# Fitting a nanobody to ribonuclease VapC

A tyrosine at the end of a helix marks this site on ribonuclease VapC from Bacteroidota, alongside a loop aspartate and a largely hydrophobic helical surface.

The target sequence: MNEPLLFDTSVWIDFLNKKSTPGADLLERYILSDDQIYLTPTILQEILQGIRDDAKYEQTKDTLAYFNVLDLPPVQAAIGAADLYRTLRKKGTTIRKSNDCLIAYYALEFSITLVHNDSDFDQIEQYTDLKVWSF

The starting binder, a nanobody: QVQLAETGGGLVQPGGARTLSCAASESVSNFFRLGWYRQAPGKPRELVAEIFVFDVLKYGDSLKGRFTISRDNAANTVNLQMNNLAPEDTALYYCNADLRRGGVSRDYWGQGTQVTVSS

Structure prediction before any mutation:
């Protein structure tokens, strides 16, 4: 049984578009091995809002419901993400996507390793206890 | 509560082709995994092919390139296309499905359909 992983939106998008990247290949292997795959509510929203075709949207929504979604009280998550953003800014790093701080906060709170293709998370890892998957 | 029904078996000449279909009493898009297994007399049951969520595919090692699994949402079936059949492919072919709801995994098996390749 491999460790539980949180797969960021960019990895899901590559996988759903059948693009072979290290993250997408890892996600495929986790499906085949029935290992623990996690999302956040933000990641779920980002995946689904990008789907223009109604039939594909409904099918993807129903299928993603199989996987586990990390759950935090929304006000706690909002405050934690804001604090993280402010902490990074004080260290000279401005994270342009506010959602990335929210995703990182979930990963930190659950101590779950994040699989991503977005340098923002490497910057967050540098100043926090965020665990990022190494390829 | 899930019922699986296999069709498409029968007698086939060597080198022939055949499509097996597995119909489910629930939408085939709702299963984490559906697949085909086979059992020849005196042998253990073995994996033929599986289709997972998002159409991730897995095949048995001995069957590379000859067998193709697909999902047909319109017909509500999971199909196994078998090509270049040989007597060694003679077996009872079973459909299997894994439905996961509320964190509980349930395996369902069909009754099987016989494929016989004449020698």
């Amino acid at each position: 049984m491999n460790e539980p992983l949180l797969f960021d939106t960019s990895v899901w998008i590559d996988f759903l578009n059948k693009k072979s990247t290290p993250g997408a290949d890892l996600l495929e292997r986790y499906i085949l091995s029935d290992d623990q795959i996690y999302l956040t509510p933000t990641i779920l929203q980002e995946i689904l809002q990008g789907i223009r075709d109604d039939a594909k949207y409904e099918q993807t929504k129903d299928t993603l419901a199989y996987f586990n979604v990390l759950d935090l009280p929304p006000v706690q998550a909002a405050i934690g993400a804001a604090d993280l953003y402010r902490t990074l800014r004080k260290k000279g790093t401005t994270i342009r996507k506010s959602n990335d701080c929210l995703i990182a906060y979930y990963a930190l709170e659950f101590s779950i390793t994040l699989v991503h293709n977005d340098s923002d998370f490497d910057q967050i890892e540098q100043y926090t206890d965020l665990k990022v998957w190494s390829f | 509560q899930v019922q699986l029904a296999e069709t498409g078996g029968g007698l086939v000449q060597p080198g022939g082709a055949r499509t097996l279909s597995c119909a489910a009493s629930e939408s085939v898009s709702n299963f984490f995994r559906l697949g085909w297994y086979r059992q020849a007399p005196g042998k253990p049951r073995e994996l033929v092919a599986e289709i997972f969520v998002f159409d991730v595919l897995k095949y048995g090692d001995s069957l590379k390139g000859r067998f193709t699994i697909s999902r047909d949402n319109a017909a509500n079936t999971v199909n196994l296309q078998m090509n270049n059949l040989a007597p060694e492919d003679t077996a009872l072919y079973y459909c299997n499905a894994d439905l996961r709801r509320g964190g509980v995994s349930r395996d369902y098996w069909g009754q099987g359909t016989q494929v016989t390749v004449s020698s």

All structures and binding outcomes here are computed rather than measured. Numbering runs sequentially along each chain, not by an antibody scheme.

Initially, the binder's CDR2 loop covers the patch around target Phe15 and Ile31, while CDR1 and CDR3 meet target Asp34 and Tyr66.

## Round 1: F52I+F54V+R100M

Would you expect F52I+F54V+R100M to help this binder engage the target? No, predicted engagement seems unaffected, and the starting design remains the current lead.

In CDR2, Ile52 loses target Leu32, and the smaller Val54 gives up target Trp12, Thr63, Leu64 and Phe67. In CDR3, Met100 trades a salt bridge to target Asp34 for packing against Asp62 and Ala65. The binder shifts, bringing its Phe32 onto target Thr63 and Phe67, which may offset the losses.

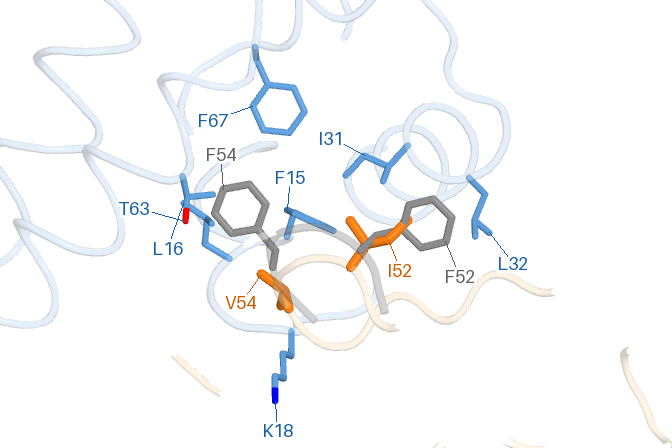
F54V and F52I near target Phe15, Leu16 and Ile31, with old side chains gray, new ones orange and target residues blue. The close-ups each come from a single predicted structure, whose polar contacts are dashed; the text counts only contacts that most of the models share.

## Round 2: V56L+L99D

If the binder carried V56L+L99D, would its binding get stronger? Yes, it is predicted to, and this becomes the current lead.

Like valine, binder Leu56 contacts target Phe15, Glu28, Ile31 and Leu32, but its longer side chain may fill the space better. Nearby, binder Phe54 gains target Ile31 while losing Leu64 and a backbone hydrogen bond to Lys18. Position 99 in CDR3 makes no lasting contact before or after, though neither mutation is tested alone.

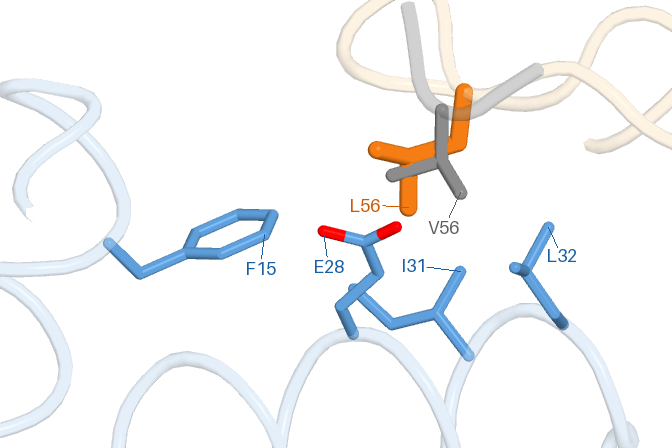
V56L among target Phe15, Glu28, Ile31 and Leu32.

## Round 3: F54Y

Should the F54Y variant bind worse than the current lead? No, it is expected to bind better, and it is carried forward.

Binder Tyr54 loses target Trp12 but keeps the ring's other packing and adds a hydrogen bond to target Thr63. The hydroxyl plausibly supplies a polar anchor at little cost. Binder Arg33 also gains a salt bridge to target Asp34.

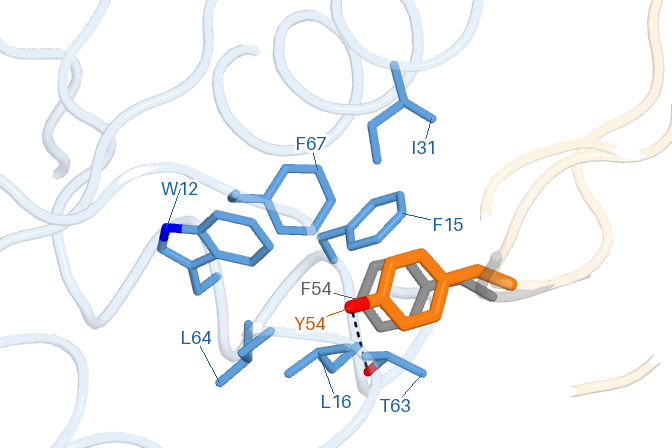
F54Y with target Trp12, Phe15, Thr63 and Phe67.

## Round 4: L56G

Would you expect L56G to loosen the binder's hold? Yes, the predicted hold loosens greatly, so leucine stays.

Glycine removes the side chain resting against target Phe15, Glu28, Ile31 and Leu32. Lost hydrophobic packing and a floppier loop are possible causes, but the variant cannot be placed reliably.

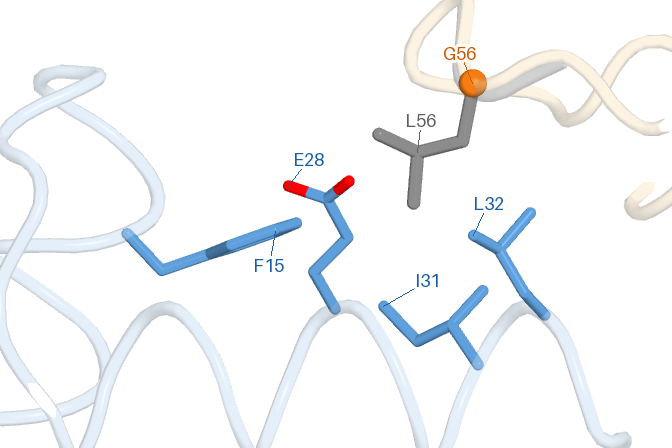
L56G laid onto the earlier design's pose, beside target Phe15, Glu28, Ile31 and Leu32.

## Round 5: L56W+R100K+G102Y

Hypothetically, would L56W+R100K+G102Y make binding worse or better? Far worse, by prediction, and the variant is dropped.

No dependable arrangement emerges, so the new contacts are unknown. Tryptophan may crowd leucine's place beside target Phe15, but the CDR3 mutations, at positions formerly facing target Asp34, Ala65 and Tyr66, could contribute.

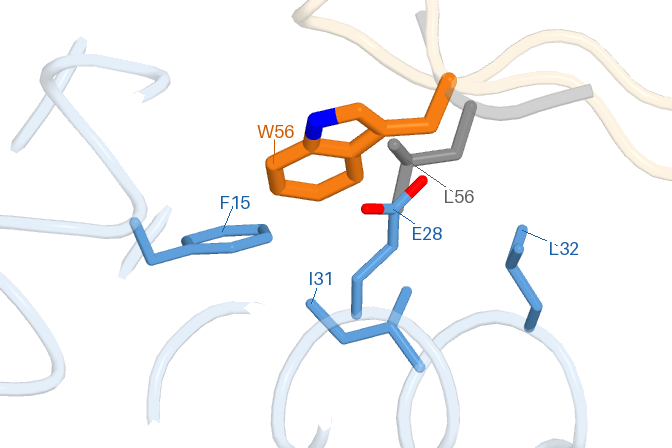
L56W with target Phe15, Glu28, Ile31 and Leu32.

## Round 6: R100K+R101Y+G102N

Would you expect R100K+R101Y+G102N to help engagement? Yes, it is predicted to help, and all three join the current lead.

Binder Lys100 preserves arginine's salt bridge to target Asp34 and its packing against Tyr66. Binder positions 101 and 102 previously only grazed the target. Now Tyr101 rests on target Ala65, while Asn102 hydrogen bonds to the backbones of target Ala65 and Val69. Binder Phe31 and Gly103 add backbone hydrogen bonds to target Tyr66, suggesting better-seated loops.

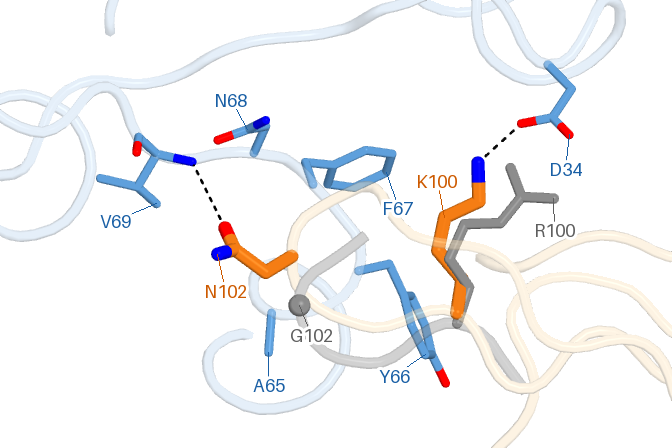
G102N and R100K near target Asp34, Ala65, Tyr66 and Val69.

## Round 7: N102G

If the binder carried N102G, would binding strengthen? No, modelled binding stays about the same, and the current lead keeps Asn102.

Glycine loses the bond to target Val69 but retains the backbone pairing with Ala65. The asparagine side chain therefore appears dispensable.

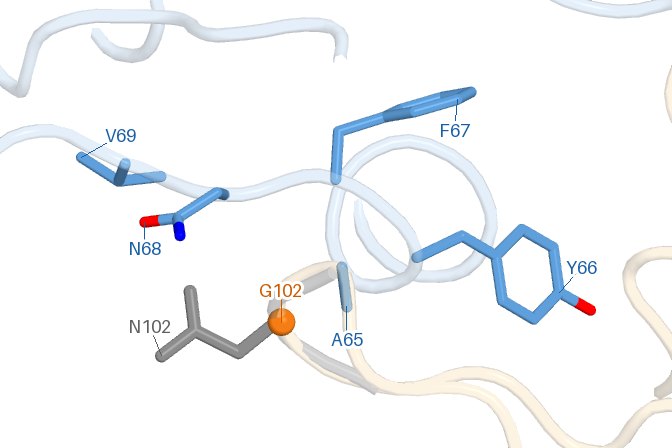
N102G beside target Ala65 through Val69.

## Round 8: L56F+Y101E

Should L56F+Y101E bind worse than the current lead? Yes, it is predicted to, and it is set aside.

Binder Phe56 touches the same residues as leucine, though a rigid ring may fit them less well. Binder Glu101 only brushes target Ala65 and Tyr66, giving up tyrosine's packing. Either could be responsible.

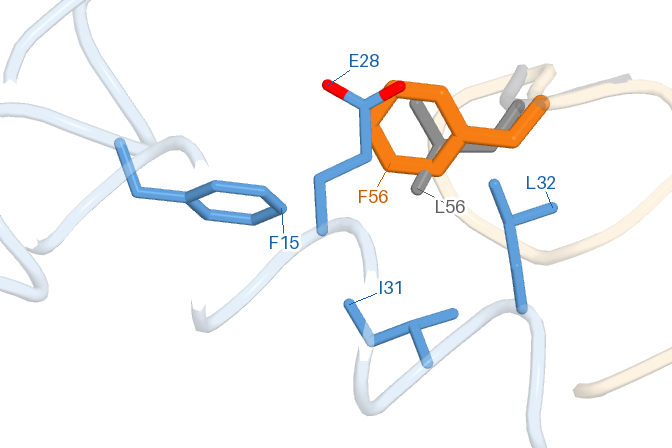
L56F among target Phe15, Glu28, Ile31 and Leu32.

## Round 9: S29Q+L56F+L57R

Would you expect S29Q+L56F+L57R to loosen the hold? Yes, the computed hold loosens, and the current lead stands.

Binder positions 29 and 57 still only skim target Tyr66 and Leu32, respectively, and Phe56 keeps leucine's partners. The contacts do not explain the decline, although Phe56 is again a suspect.

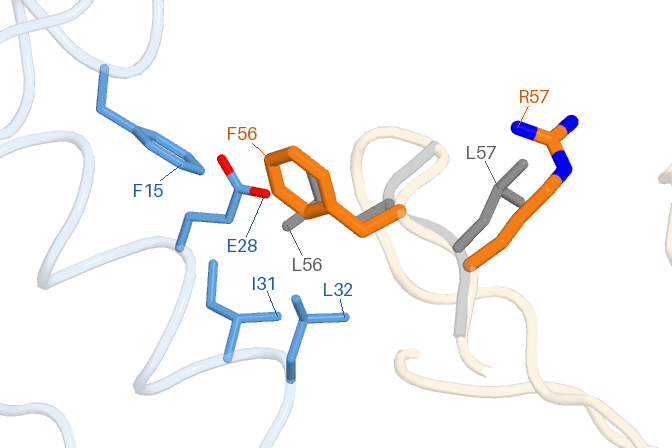
L56F and L57R near target Phe15, Glu28, Ile31 and Leu32.

## Round 10: V53N

Would V53N make this binder worse or better? Far worse in predicted binding, so valine stays.

Binder Val53 lies against target Thr63 and Tyr66. Asparagine hydrogen bonds to Tyr66 but leaves Thr63. Binder Tyr54 and Phe31 also lose their hydrogen bonds, and Phe32 leaves target Asp34. Valine's compact, nonpolar shape may support this surrounding network.

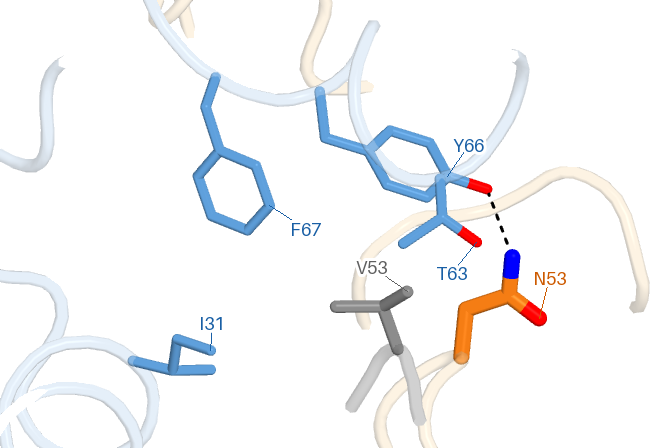
V53N with target Ile31, Thr63, Tyr66 and Phe67.

## Round 11: Y54N+L56A+Y101K

Would you expect Y54N+L56A+Y101K to help engagement? No, it is predicted to hinder it, and none is kept.

Binder Asn54 finds hydrogen bonds to target Lys18 and Glu28 but retains packing only with Phe15. Binder Ala56 loses target Phe15 and Ile31, and Lys101 scarcely reaches target Ala65. The new polar bonds apparently cannot repay the lost packing and the broken salt bridge from binder Arg33.

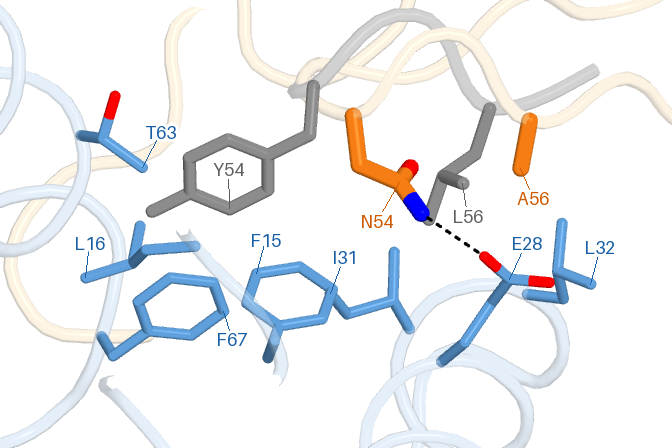
Y54N and L56A near target Phe15, Glu28, Ile31 and Thr63.

## Round 12: F32L+Y54F+Y101F

With F32L+Y54F+Y101F, would binding get stronger? No, it is expected to weaken sharply, and the variant is discarded.

In CDR1, Phe32 contacts target Ile31, Asp34, Tyr66 and Phe67, whereas leucine hardly reaches the surface. Binder Phe54 regains target Trp12 but lacks the hydrogen bond to Thr63, undoing round 3. Binder Phe101 makes only glancing contact, and Asn102 loses its hydrogen bonds. The cost may be spread across all three loops.

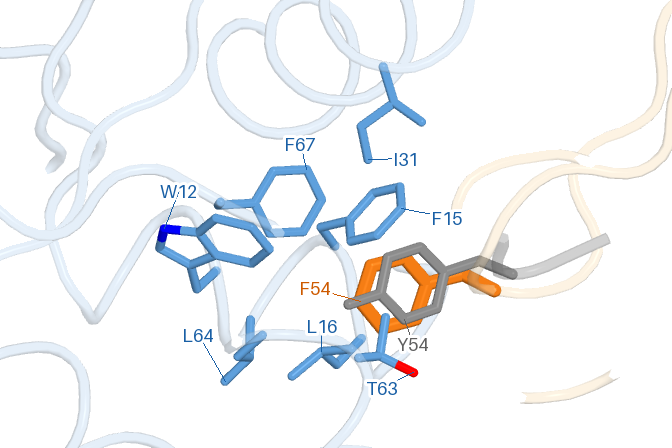
Y54F with target Trp12, Phe15, Thr63 and Phe67.

## Round 13: F52I+L56F

Should F52I+L56F bind worse than the current lead? Yes, predicted binding is worse, so neither is adopted.

Both binder positions lose target Ile31, and binder Lys58 loses its hydrogen bond to the backbone of target Leu32. Moving the ring from 52 to 56 seems to spoil the fit against this helix.

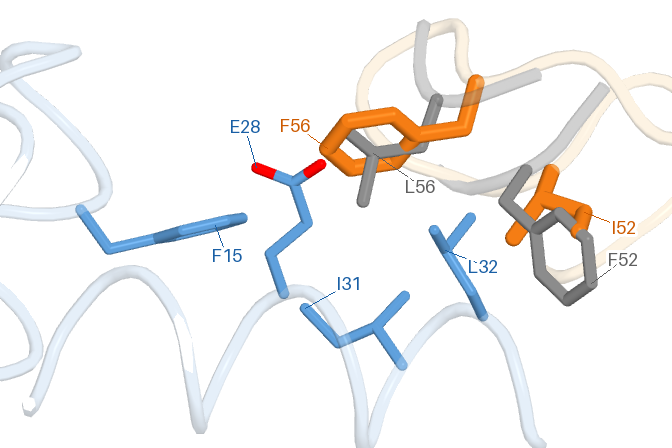
L56F and F52I beside target Phe15, Glu28, Ile31 and Leu32.

## Round 14: L56Q+D98H

Would you expect L56Q+D98H to loosen the hold? Yes, the modelled hold loosens greatly, leaving the current lead in place.

In CDR3, His98 replaces a like-charge approach to target Asp34 with a hydrogen bond. However, the binder's polar Gln56 loses target Phe15 and Ile31, its Arg33 loses the salt bridge, and its Asn102 releases target Val69. These losses probably outweigh any electrostatic relief.

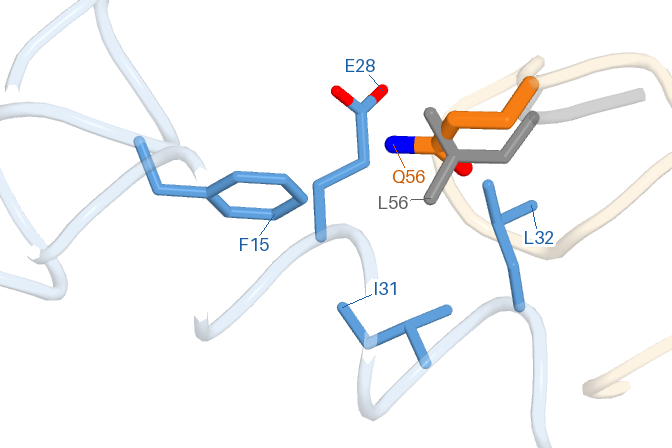
L56Q among target Phe15, Glu28, Ile31 and Leu32.

## Round 15: L57F+D98R+S105I

Hypothetically, would L57F+D98R+S105I make binding worse or better? Worse, as computed, and it is not kept.

Binder Arg98 turns the repulsion with target Asp34 into a salt bridge, while positions 57 and 105 remain marginal. Binder Asn102 loses its bond to target Val69, but that loss was tolerated in round 7, so the contacts leave this result unexplained.

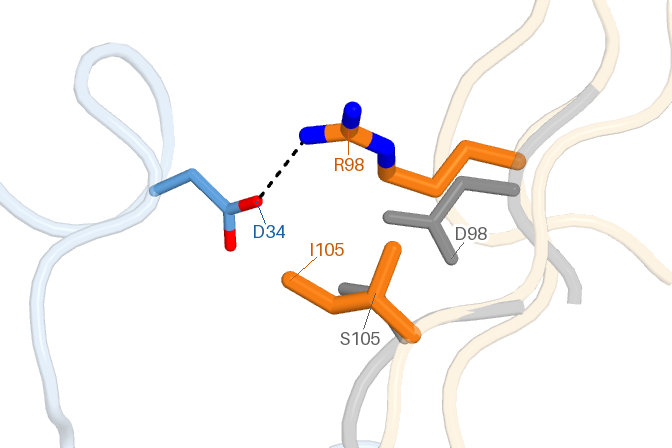
D98R and S105I near target Asp34.

## Round 16: Y101R+G103S

Would you expect Y101R+G103S to help engagement? No, it is predicted to hinder it, and the current lead is retained.

Both binder positions disengage, losing the packing on target Ala65 and the backbone bond to Tyr66. Binder Asn102 and Arg33 lose their bonds too. Glycine may permit a loop shape that serine resists, though the missing tyrosine could matter as much.

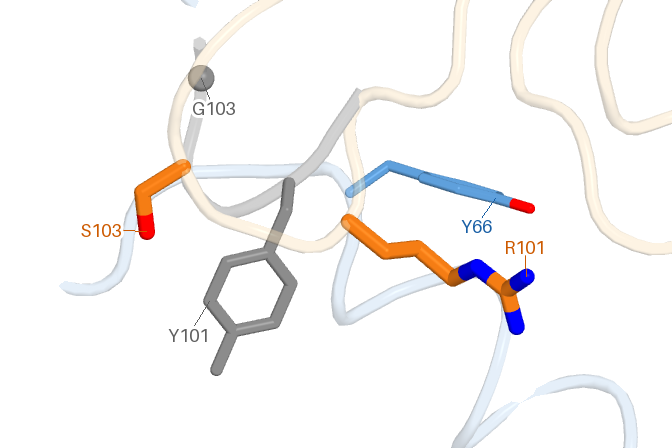
G103S and Y101R near target Tyr66, with the old binder laid onto the new pose.

## What this target wants

The best design comes from round 6, carries F54Y+V56L+L99D+R100K+R101Y+G102N, and is predicted to bind far better than the start.

Its sequence: QVQLAETGGGLVQPGGARTLSCAASESVSNFFRLGWYRQAPGKPRELVAEIFVYDLLKYGDSLKGRFTISRDNAANTVNLQMNNLAPEDTALYYCNADDKYNGVSRDYWGQGTQVTVSS

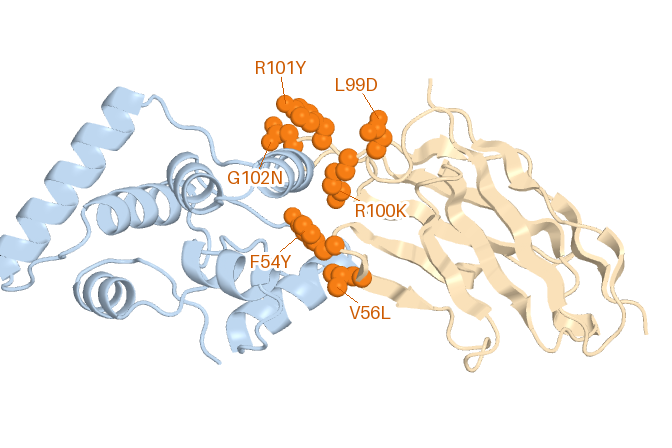
The final complex, with the target pale blue, the binder pale orange and side chains that differ from the start as orange spheres.

The predictions favor a closely fitted, hydrophobic CDR2: Phe52 against target Ile31 and Leu32, nonpolar Val53, Tyr54 bonding to target Thr63, and a medium aliphatic leucine at 56. Around target Asp34, Ala65 and Tyr66, the favored binder offers aromatic Phe32 and Tyr101, positive charges at 33 and 100, and backbone hydrogen bonds from position 102 and Gly103. Several of these preferences rest only on contacts or combined mutations.

The predictions argue against tiny, polar or aromatic residues at binder position 56, against asparagine at 53, and against assuming that a new hydrogen bond or salt bridge will repay a disturbed fit.